# Tuning a helical minibinder against a RidA family protein

The target is a RidA family protein from Actinomycetes.

Target sequence: MSRRSIHLDDFSHENPVPAASRIDGLVATGAVHGGGKGSAPEEFPPDFGEQAARMFDRIAAILAAAGGSLDDALKFSVRLSAPEHRDELNRQWCALFPDPDSRPARQVNIGTTRPHILVQCEVLAVVTGNGGRDA

Its binding site is mostly helical. Target residues A53, F56, A95 and L96 offer nonpolar surface, with P98 in an adjoining loop. Around them lie the acidic D47, E50, D57, D71, E88 and D99, and the basic R91.

The binder has 79 residues and meets the site with two helices. Each mutant is built on the best design so far, the baseline, and compared with it. All structures and binding effects here come from computation, not measurement.

Starting binder: GRDRRREIVRLIRRIIRLISFLDQLRDEARRKEAQLANTSDPSERRELLYEIRNIFIAIRQGSNSLERYLRQLERAISR

Co-folded model of the target and the binder:
């Protein structure tokens, strides 16, 4: 059993951390946002809906790199810049997870790491079967 | 087997629920469009336009879910 880092070409951290880490079927992402490759403010769309959509697309891409999908996500830990964004988060959430009996757990806190980041999230997922095998 | 058939039924039901939710989003966008036609304040109009755009973004996320569930359904049917 060995830990493996998951990297994306179009998303990176300023610090020496991967987009996600995995041991067997357990996958944990770092903080994922809906901006450009890094955290430069000019690469962030100004509206919440587009940032959230990009963030979710990145989470899906990270889980796909691990051999899974959003359906393998167990918990989303979400940070919002303001509580007013909750309604739009919920619209996309229900569109992504329309079955109320099969949704990931979710916690929402207020306060992101930078003023231009309207939403960011970390995800814990379980990718079973061949999803945890080497490529 | 029986577990695979149950999974196919669950996927179909999930897709139907998704479509129903997207219909609700479309109806919300129509109501906000009607509201926009009766709103003259520039700040209120801008806010309504952002809300309508956000509804369309959520519909786009629903299209991604549909594509995902269709792939799962195809795999389940062909196995």
């Amino acid at each position: 059993m060995s830990r493996r880092s998951i990297h994306l070409d179009d998303f990176s951290h300023e610090n020496p951390v991967p987009a996600a880490s995995r041991i067997d079927g357990l996958v944990a992402t770092g903080a994922v946002h809906g901006g450009g490759k890094g955290s430069a403010p000019e690469e962030f769309p100004p509206d919440f809906g587009e940032q959230a959509a990009r963030m979710f697309d990145r989470i899906a891409a990270i889980l796909a790199a691990a051999g899974g999908s959003l359906d393998d996500a167990l918990k989303f830990s979400v940070r919002l810049s303001a509580p007013e964004h909750r309604d739009e988060l919920n619209r996309q959430w229900c569109a992504l997870f329309p079955d109320p009996d099969s949704r990931p757990a979710r916690q929402v806190n207020i306060g992101t790491t930078r003023p231009h980041i309207l939403v960011q999230c970390e995800v814990l997922a379980v990718v079973t079967g061949n999803g945890g095998r080497d490529a | 087997g029986r577990d695979r058939r149950r999974e196919i039924v669950r996927l179909i039901r999930r897709i139907i629920r998704l479509i129903s939710f997207l219909d609700q989003l479309r109806d919300e966008a129509r109501r906000k469009e009607a509201q926009l036609a009766n709103t003259s304040d520039p700040s209120e109009r801008r806010e309504l336009l952002y809300e309508i755009r956000n509804i369309f973004i959520a519909i786009r996320q629903g299209s991604n879910s549909l594509e995902r569930y269709l792939r799962q359904l195809e795999r389940a049917i062909s196995r």

## Mutant 1

Against the target, R14→K/D41→S is predicted to perform on par with the baseline, which stays. On the binder's first helix, R14 forms a salt bridge with target D99. Lysine keeps the contact but not the bridge, suggesting that this pairing is dispensable. Loop position 41 has no lasting target contact in either form.

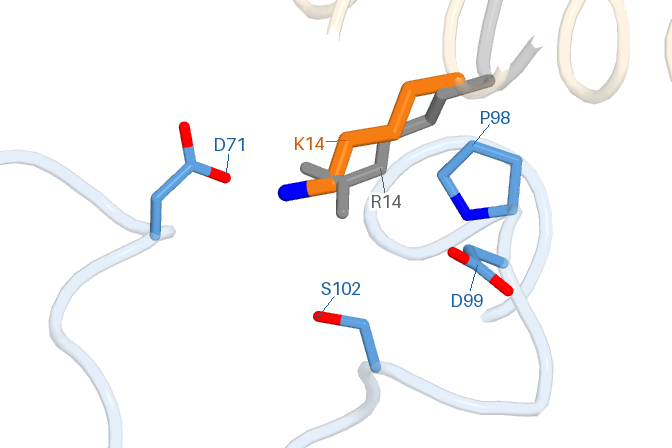
R14→K beside target D71, P98, D99 and S102, with the old side chain gray, the new one orange and the target's residues blue. In every panel, a dashed line is a polar contact in that particular model; the text counts only contacts that most of the models share.

## Mutant 2

For R10→I/K32→Q/R68→V/Q72→N, the predicted verdict is a loss. On the second helix, R68 gives up contact with target L70, a salt bridge to D71 and a hydrogen bond to the L96 backbone. Shortening Q72 removes another bond to target D71. Q32 no longer sets a positive charge near target R91, and position 10 stays off the interface. The lost bonds may matter, but no swap is isolated.

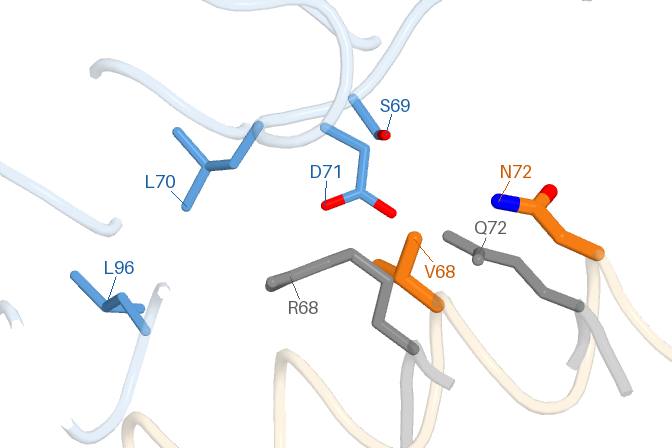
R68→V/Q72→N near target S69, L70, D71 and L96.

## Mutant 3

R14→K/F21→A/N54→S/Q72→R is predicted to lower affinity. Alanine removes the first-helix ring that rests against target C94 and A95. On the second helix, S54 adds hydrogen bonds to target E88 and R91. K14 and R72 both pair with target D71, while binder R68 loses its bridge there. New polar contacts do not guarantee a net gain.

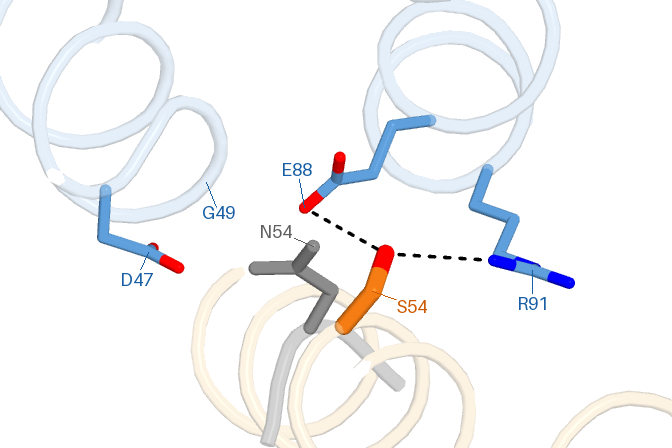
N54→S among target D47, G49, E88 and R91.

## Mutant 4

F21→A/N54→S pushes predicted binding downward. These two swaps suffice for a loss without the others of mutant 3. S54 again bonds to target E88 and R91, A21 only grazes C94 and P98, and binder R14 leaves target D99. On this baseline, serine's bonds may not repay the lost aromatic packing.

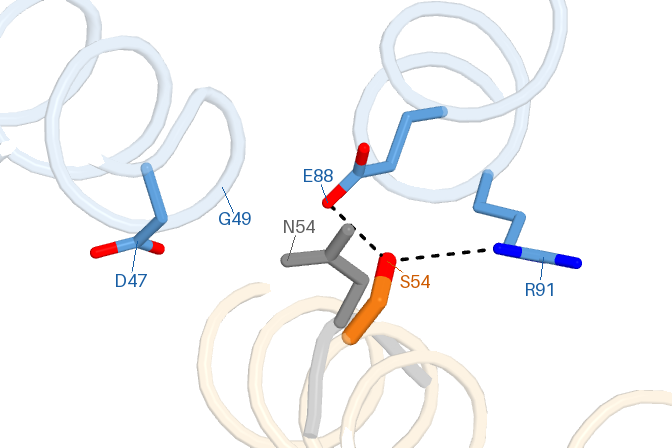
N54→S with target D47, G49, E88 and R91.

## Mutant 5

E28→Q/Q61→G/G62→D is predicted to perform far worse than the baseline, and its placement on the target is unreliable, so only the old contacts offer clues. Glutamine cannot keep E28's salt bridge to target R91. Glycine strips away the Q61 side chain that lies against target A53, Q92 and L96, and tends to destabilize helices. D62 introduces a charge near nonpolar target A95.

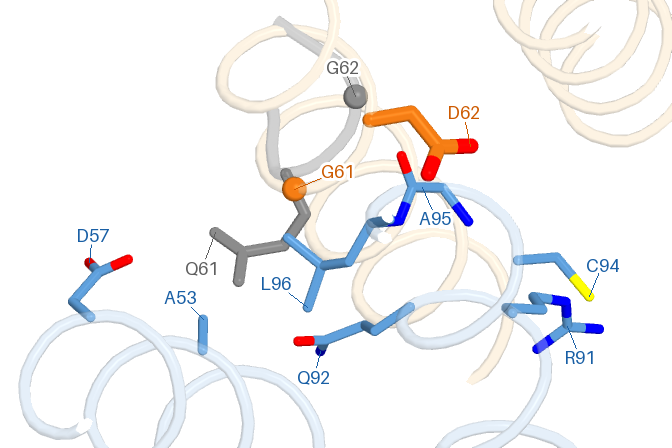
Q61→G/G62→D laid onto the earlier design's pose, near target A53, Q92, A95 and L96.

## Mutant 6

The computed verdict on R17→E/L18→F/I55→A/R60→K is a large loss. Reversing the charge at binder position 17 ends its salt bridge to target D99. A55 no longer reaches target R91, and K60 drops the bridge to E50. F18 retains leucine's contacts with target A95 and P98, so the other swaps are likelier culprits.

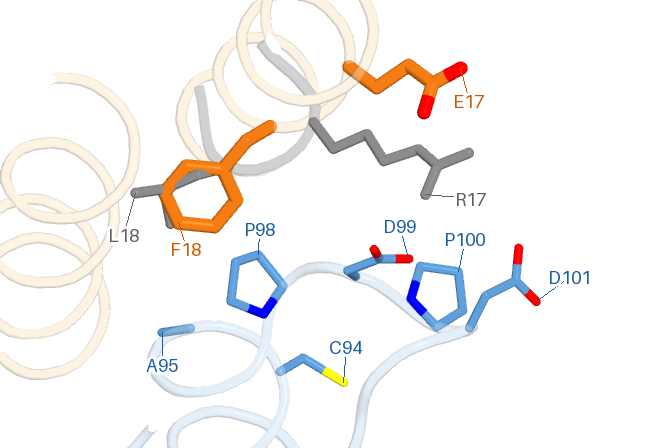
L18→F/R17→E near target A95, P98, D99 and P100.

## Mutant 7

R17→Q/F21→Y/N54→L/R68→F is predicted to preserve affinity, and the baseline stays. Y21 keeps the ring against target C94 and A95 and adds a hydrogen bond to the R91 backbone. L54 still touches target E88. Q17 and F68 surrender salt bridges to target D99 and D71, though binder R14 moves over to D71. Either those bridges matter little or the new contacts compensate.

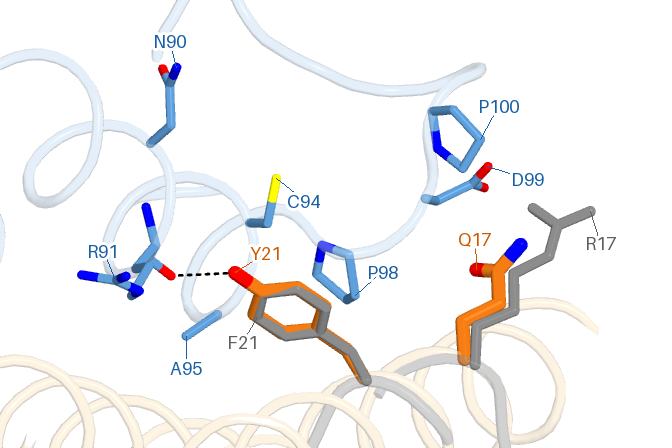
F21→Y/R17→Q beside target R91, C94, A95, P98 and D99.

## Mutant 8

F21→L/N54→D/R60→I/S65→A sends predicted binding sharply downward, with no trustworthy model of the complex. D54 would put a negative charge beside target E88. I60 cannot bridge to target E50, A65 cannot donate serine's hydrogen bond to the A95 backbone, and L21 lacks the ring. Charge repulsion is one plausible cause among several.

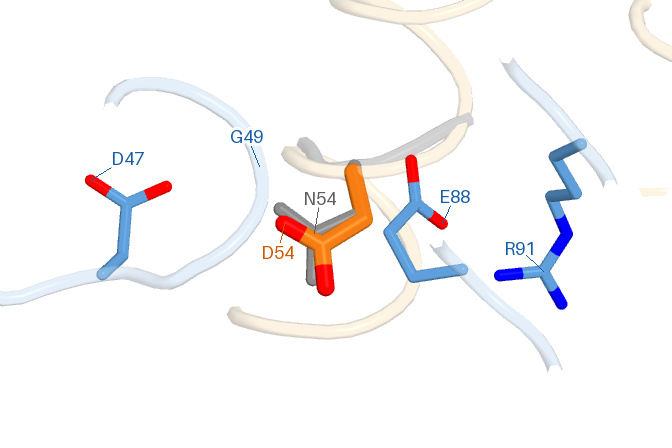
N54→D laid onto the earlier design's pose, near target D47, G49, E88 and R91.

## Mutant 9

I57→S/A58→L/Q72→V is expected to perform much worse than the baseline, and its binding position is uncertain. Binder I57 normally covers target G49 and E50, and serine offers less surface. A58 sits close against target R91 and Q92, where leucine may be too bulky. Valine also cannot make Q72's hydrogen bond to target D71.

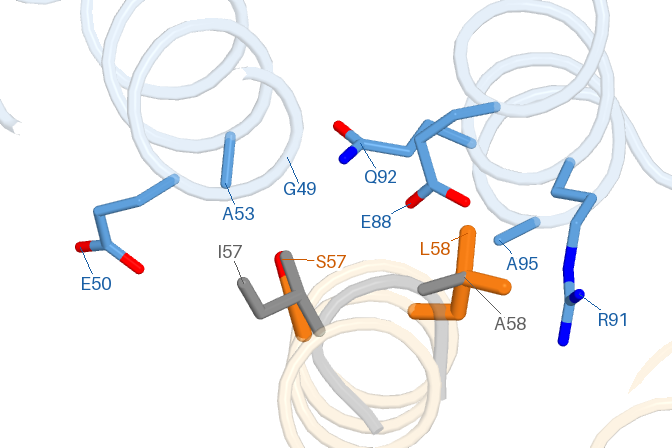
A58→L/I57→S near target G49, E50, R91 and Q92.

## Mutant 10

For R14→S/R17→K/R53→Q, the predicted verdict is neutral, so the baseline holds. S14 loses the bridge to target D99, but K17 maintains its own and lies along P98 and P100. Q53 gives up bridges to target D47 and E50. This acidic rim apparently does not need every arginine.

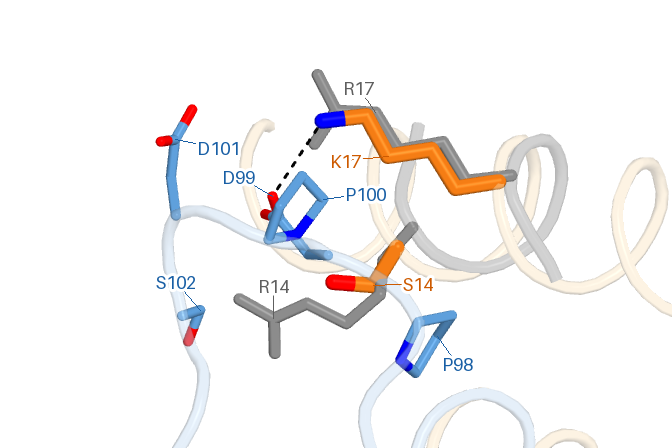
R17→K/R14→S along target P98, D99 and P100.

## Mutant 11

E28→R/K32→N/I57→E/N64→R is predicted to lower affinity greatly, and no dependable pose emerges. R28 would face target R91, and E57 would face target E50, creating two like-charge pairs. These could outweigh any relief from removing K32's charge near target R91. R64 adds bulk near target D57, with an effect that cannot be separated.

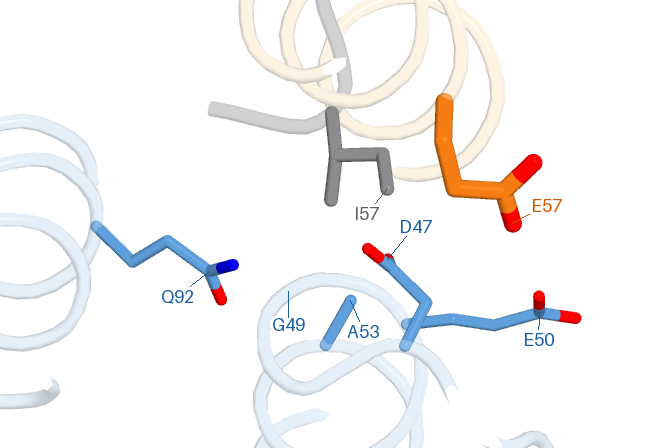
I57→E near target D47, G49, E50 and A53.

## Mutant 12

K32→R/R68→I leaves predicted binding about where it was, and the baseline stays. R32 remains a positive charge near target R91. I68 loses all of arginine's steady contacts, while binder R14 switches from target D99 to D71. As in mutant 7, R68 looks replaceable, which suggests that its removal alone does not explain mutant 2.

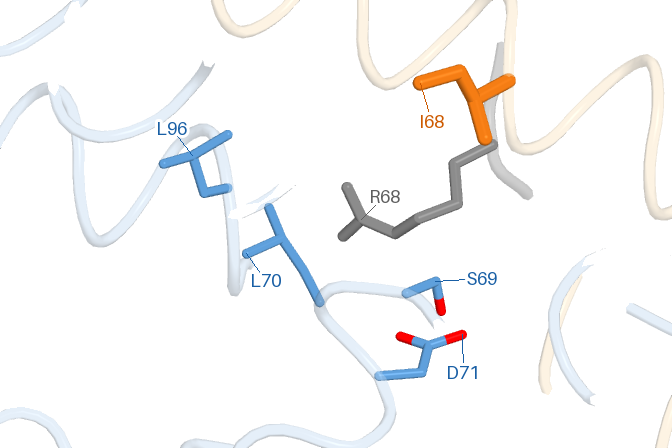
R68→I near target S69, L70, D71 and L96.

## Mutant 13

R14→K/Q61→L is predicted to perform better than the baseline and replaces it. L61 touches the same target residues as glutamine, A53, Q92 and L96, but brings a nonpolar side chain to a largely nonpolar patch. K14 only brushes the target's D99 loop, and binder R60 gains a bridge to target D57. Since R14→K appeared in the neutral mutant 1, leucine is the likelier contributor, though it is not tested alone.

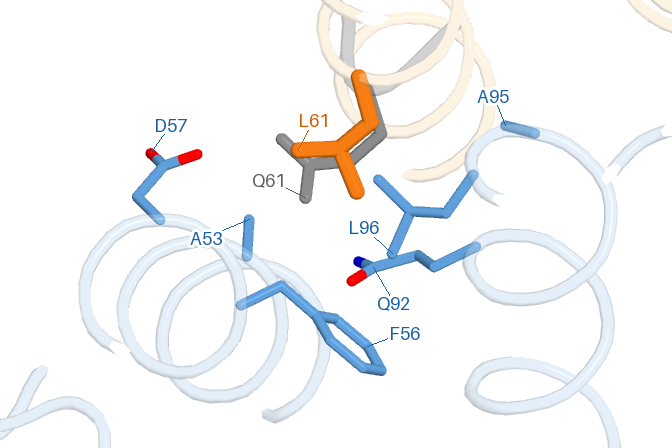
Q61→L among target A53, F56, Q92 and L96.

## Mutant 14

The predicted verdict on E28→M/Q72→V is a loss. Methionine lies against target R91 but cannot pair with its charge, and valine drops the hydrogen bond to target D71. Binder R53 and R60 also lose bridges to target E50 and D57, respectively. Nonpolar swaps seem less suitable opposite these charged partners.

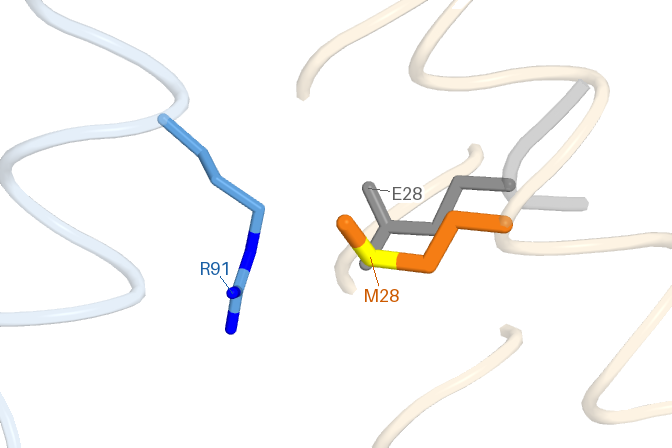
E28→M beside target R91.

## Mutant 15

R6→Q/L18→Q/S65→Q is predicted to enhance affinity and becomes the baseline. Q18 trades leucine's contact with target P98 for a hydrogen bond to the A95 backbone. That was previously the role of binder S65, whose replacement only skims target L70, D71 and L96. Binder K14 gains a bridge to target D71 as R68 loses one, and position 6 makes no steady contact. The backbone bond thus passes between helices, though these exchanges do not clearly explain the gain.

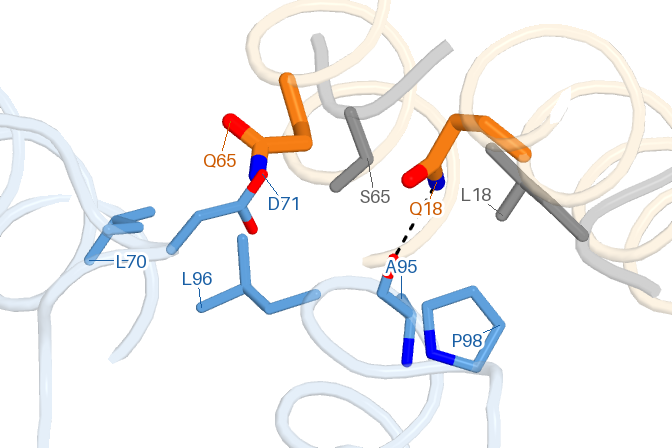
L18→Q/S65→Q near target L70, D71, A95, L96 and P98.

## Mutant 16

N54→H/I55→Q/A58→E/R75→K drives predicted binding steeply downward. H54 adds a hydrogen bond to target D47, and E58 a salt bridge to R91. However, Q55 and binder L25 both lose contact with target R91, while K75 loses a faint touch on the target's tail. Nonpolar packing around that arginine may be worth more than an extra charge pair.

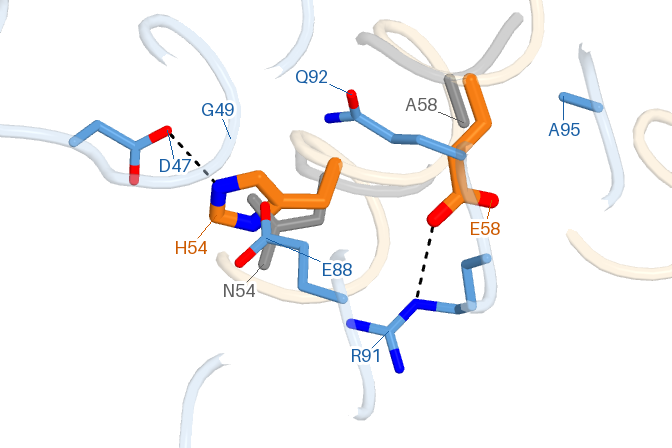
N54→H/A58→E near target D47, E88, R91 and Q92.

## Mutant 17

N64→Y/R79→Y is predicted to perform far worse than the baseline. Binder N64 now hydrogen-bonds to target D57, and tyrosine keeps no steady contact there. Y79 loses arginine's marginal contact with the target's tail. The binder shifts, and its K14 leaves target D71. A bulky ring may fit poorly at position 64, although both swaps could contribute.

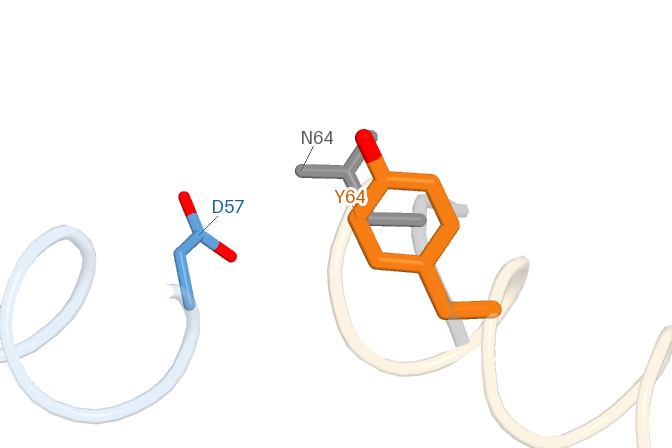
N64→Y beside target D57.

## Mutant 18

For R2→E/F21→A/N54→S/I77→R, the predicted verdict is a gain, making this the baseline. A21 touches only target P98, giving up C94 and A95. S54 bonds to target E88 and R91, binder Y50 moves its hydrogen bond from target D47 to E88, and binder I57 gains contact with target E50.

F21→A/N54→S was unfavorable in mutant 4. The baseline has since changed, and Q18's bond to target A95 may make the ring less necessary. The swaps at positions 2 and 77 could also contribute despite having no steady target contact. The contacts do not settle which explanation applies.

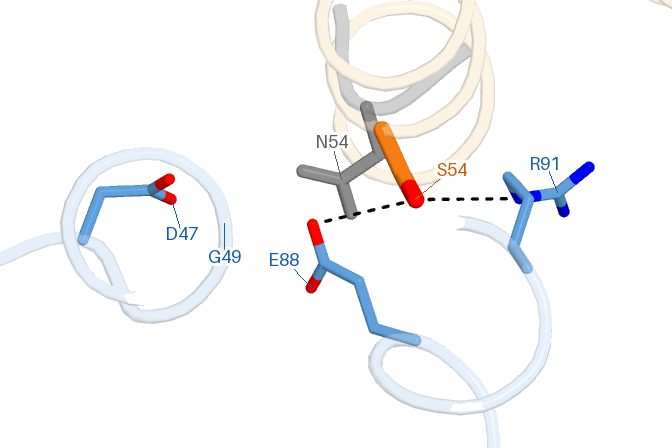
N54→S facing target D47, G49, E88 and R91.

## Mutant 19

R53→L/I57→L/R60→E/N64→A is predicted to lower affinity and is not kept. L57 preserves contact with target G49 and E50. L53 and E60 abandon salt bridges to target D47 and E50, and A64 loses the bond to D57. Because mutant 10 tolerated losing R53's bridges, suspicion falls more on the charge reversal at 60 and the missing bond at 64.

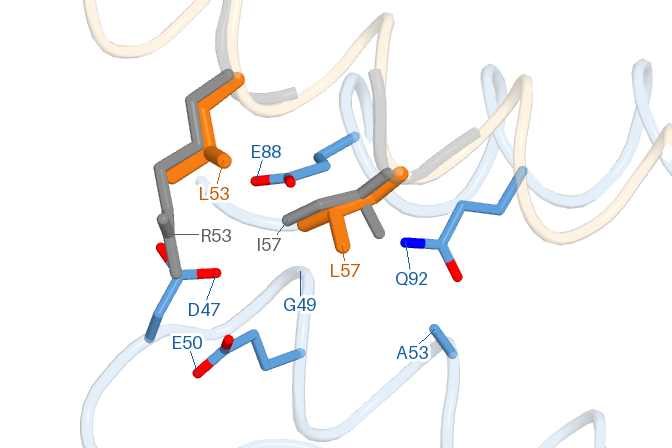
I57→L/R53→L near target D47, G49, E50 and A53.

## What the target wants

The best design is mutant 18, which also carries the swaps of mutants 13 and 15. It is predicted to bind far better than the starting design, with a confidently modelled interface.

Final binder: GEDRRQEIVRLIRKIIRQISALDQLRDEARRKEAQLANTSDPSERRELLYEIRSIFIAIRLGSNQLERYLRQLERARSR

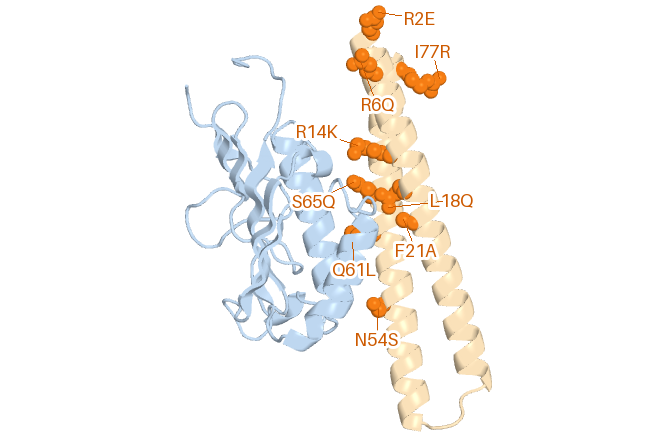
The final complex, with the target pale blue, the binder pale orange and side chains that differ from the start as orange spheres.

The predictions favor a nonpolar center on the second helix: L61 against target A53, F56, Q92 and L96, I57 over G49 and E50, and I55 and a small A58 against R91. Most of these preferences are inferred from combined swaps.

Around that center, they favor matched polar partners. Binder E28 pairs with target R91, S54 bonds to E88 and R91, and Y50 also bonds to E88. Binder Q18 bonds to the target's A95 backbone, and N64 to target D57. Positive side chains meet the acidic rim, with K14 at target D71, R17 at D99, R53 at D47 and E50, R60 at E50 and R68 at D57. Of these, positions 14, 17, 53 and 68 each tolerate a neutral residue in some mutant, whereas every mutant replacing R60, E28 or Q72 is predicted to bind less well.

The predictions argue against acidic residues at binder positions 17, 54, 57 and 60, a positive charge at 28, bulk at 58 or 64, and glycine at 61. Alanine at 21 with serine at 54 is favored only in the later combination, so that pair needs judging afresh on each baseline.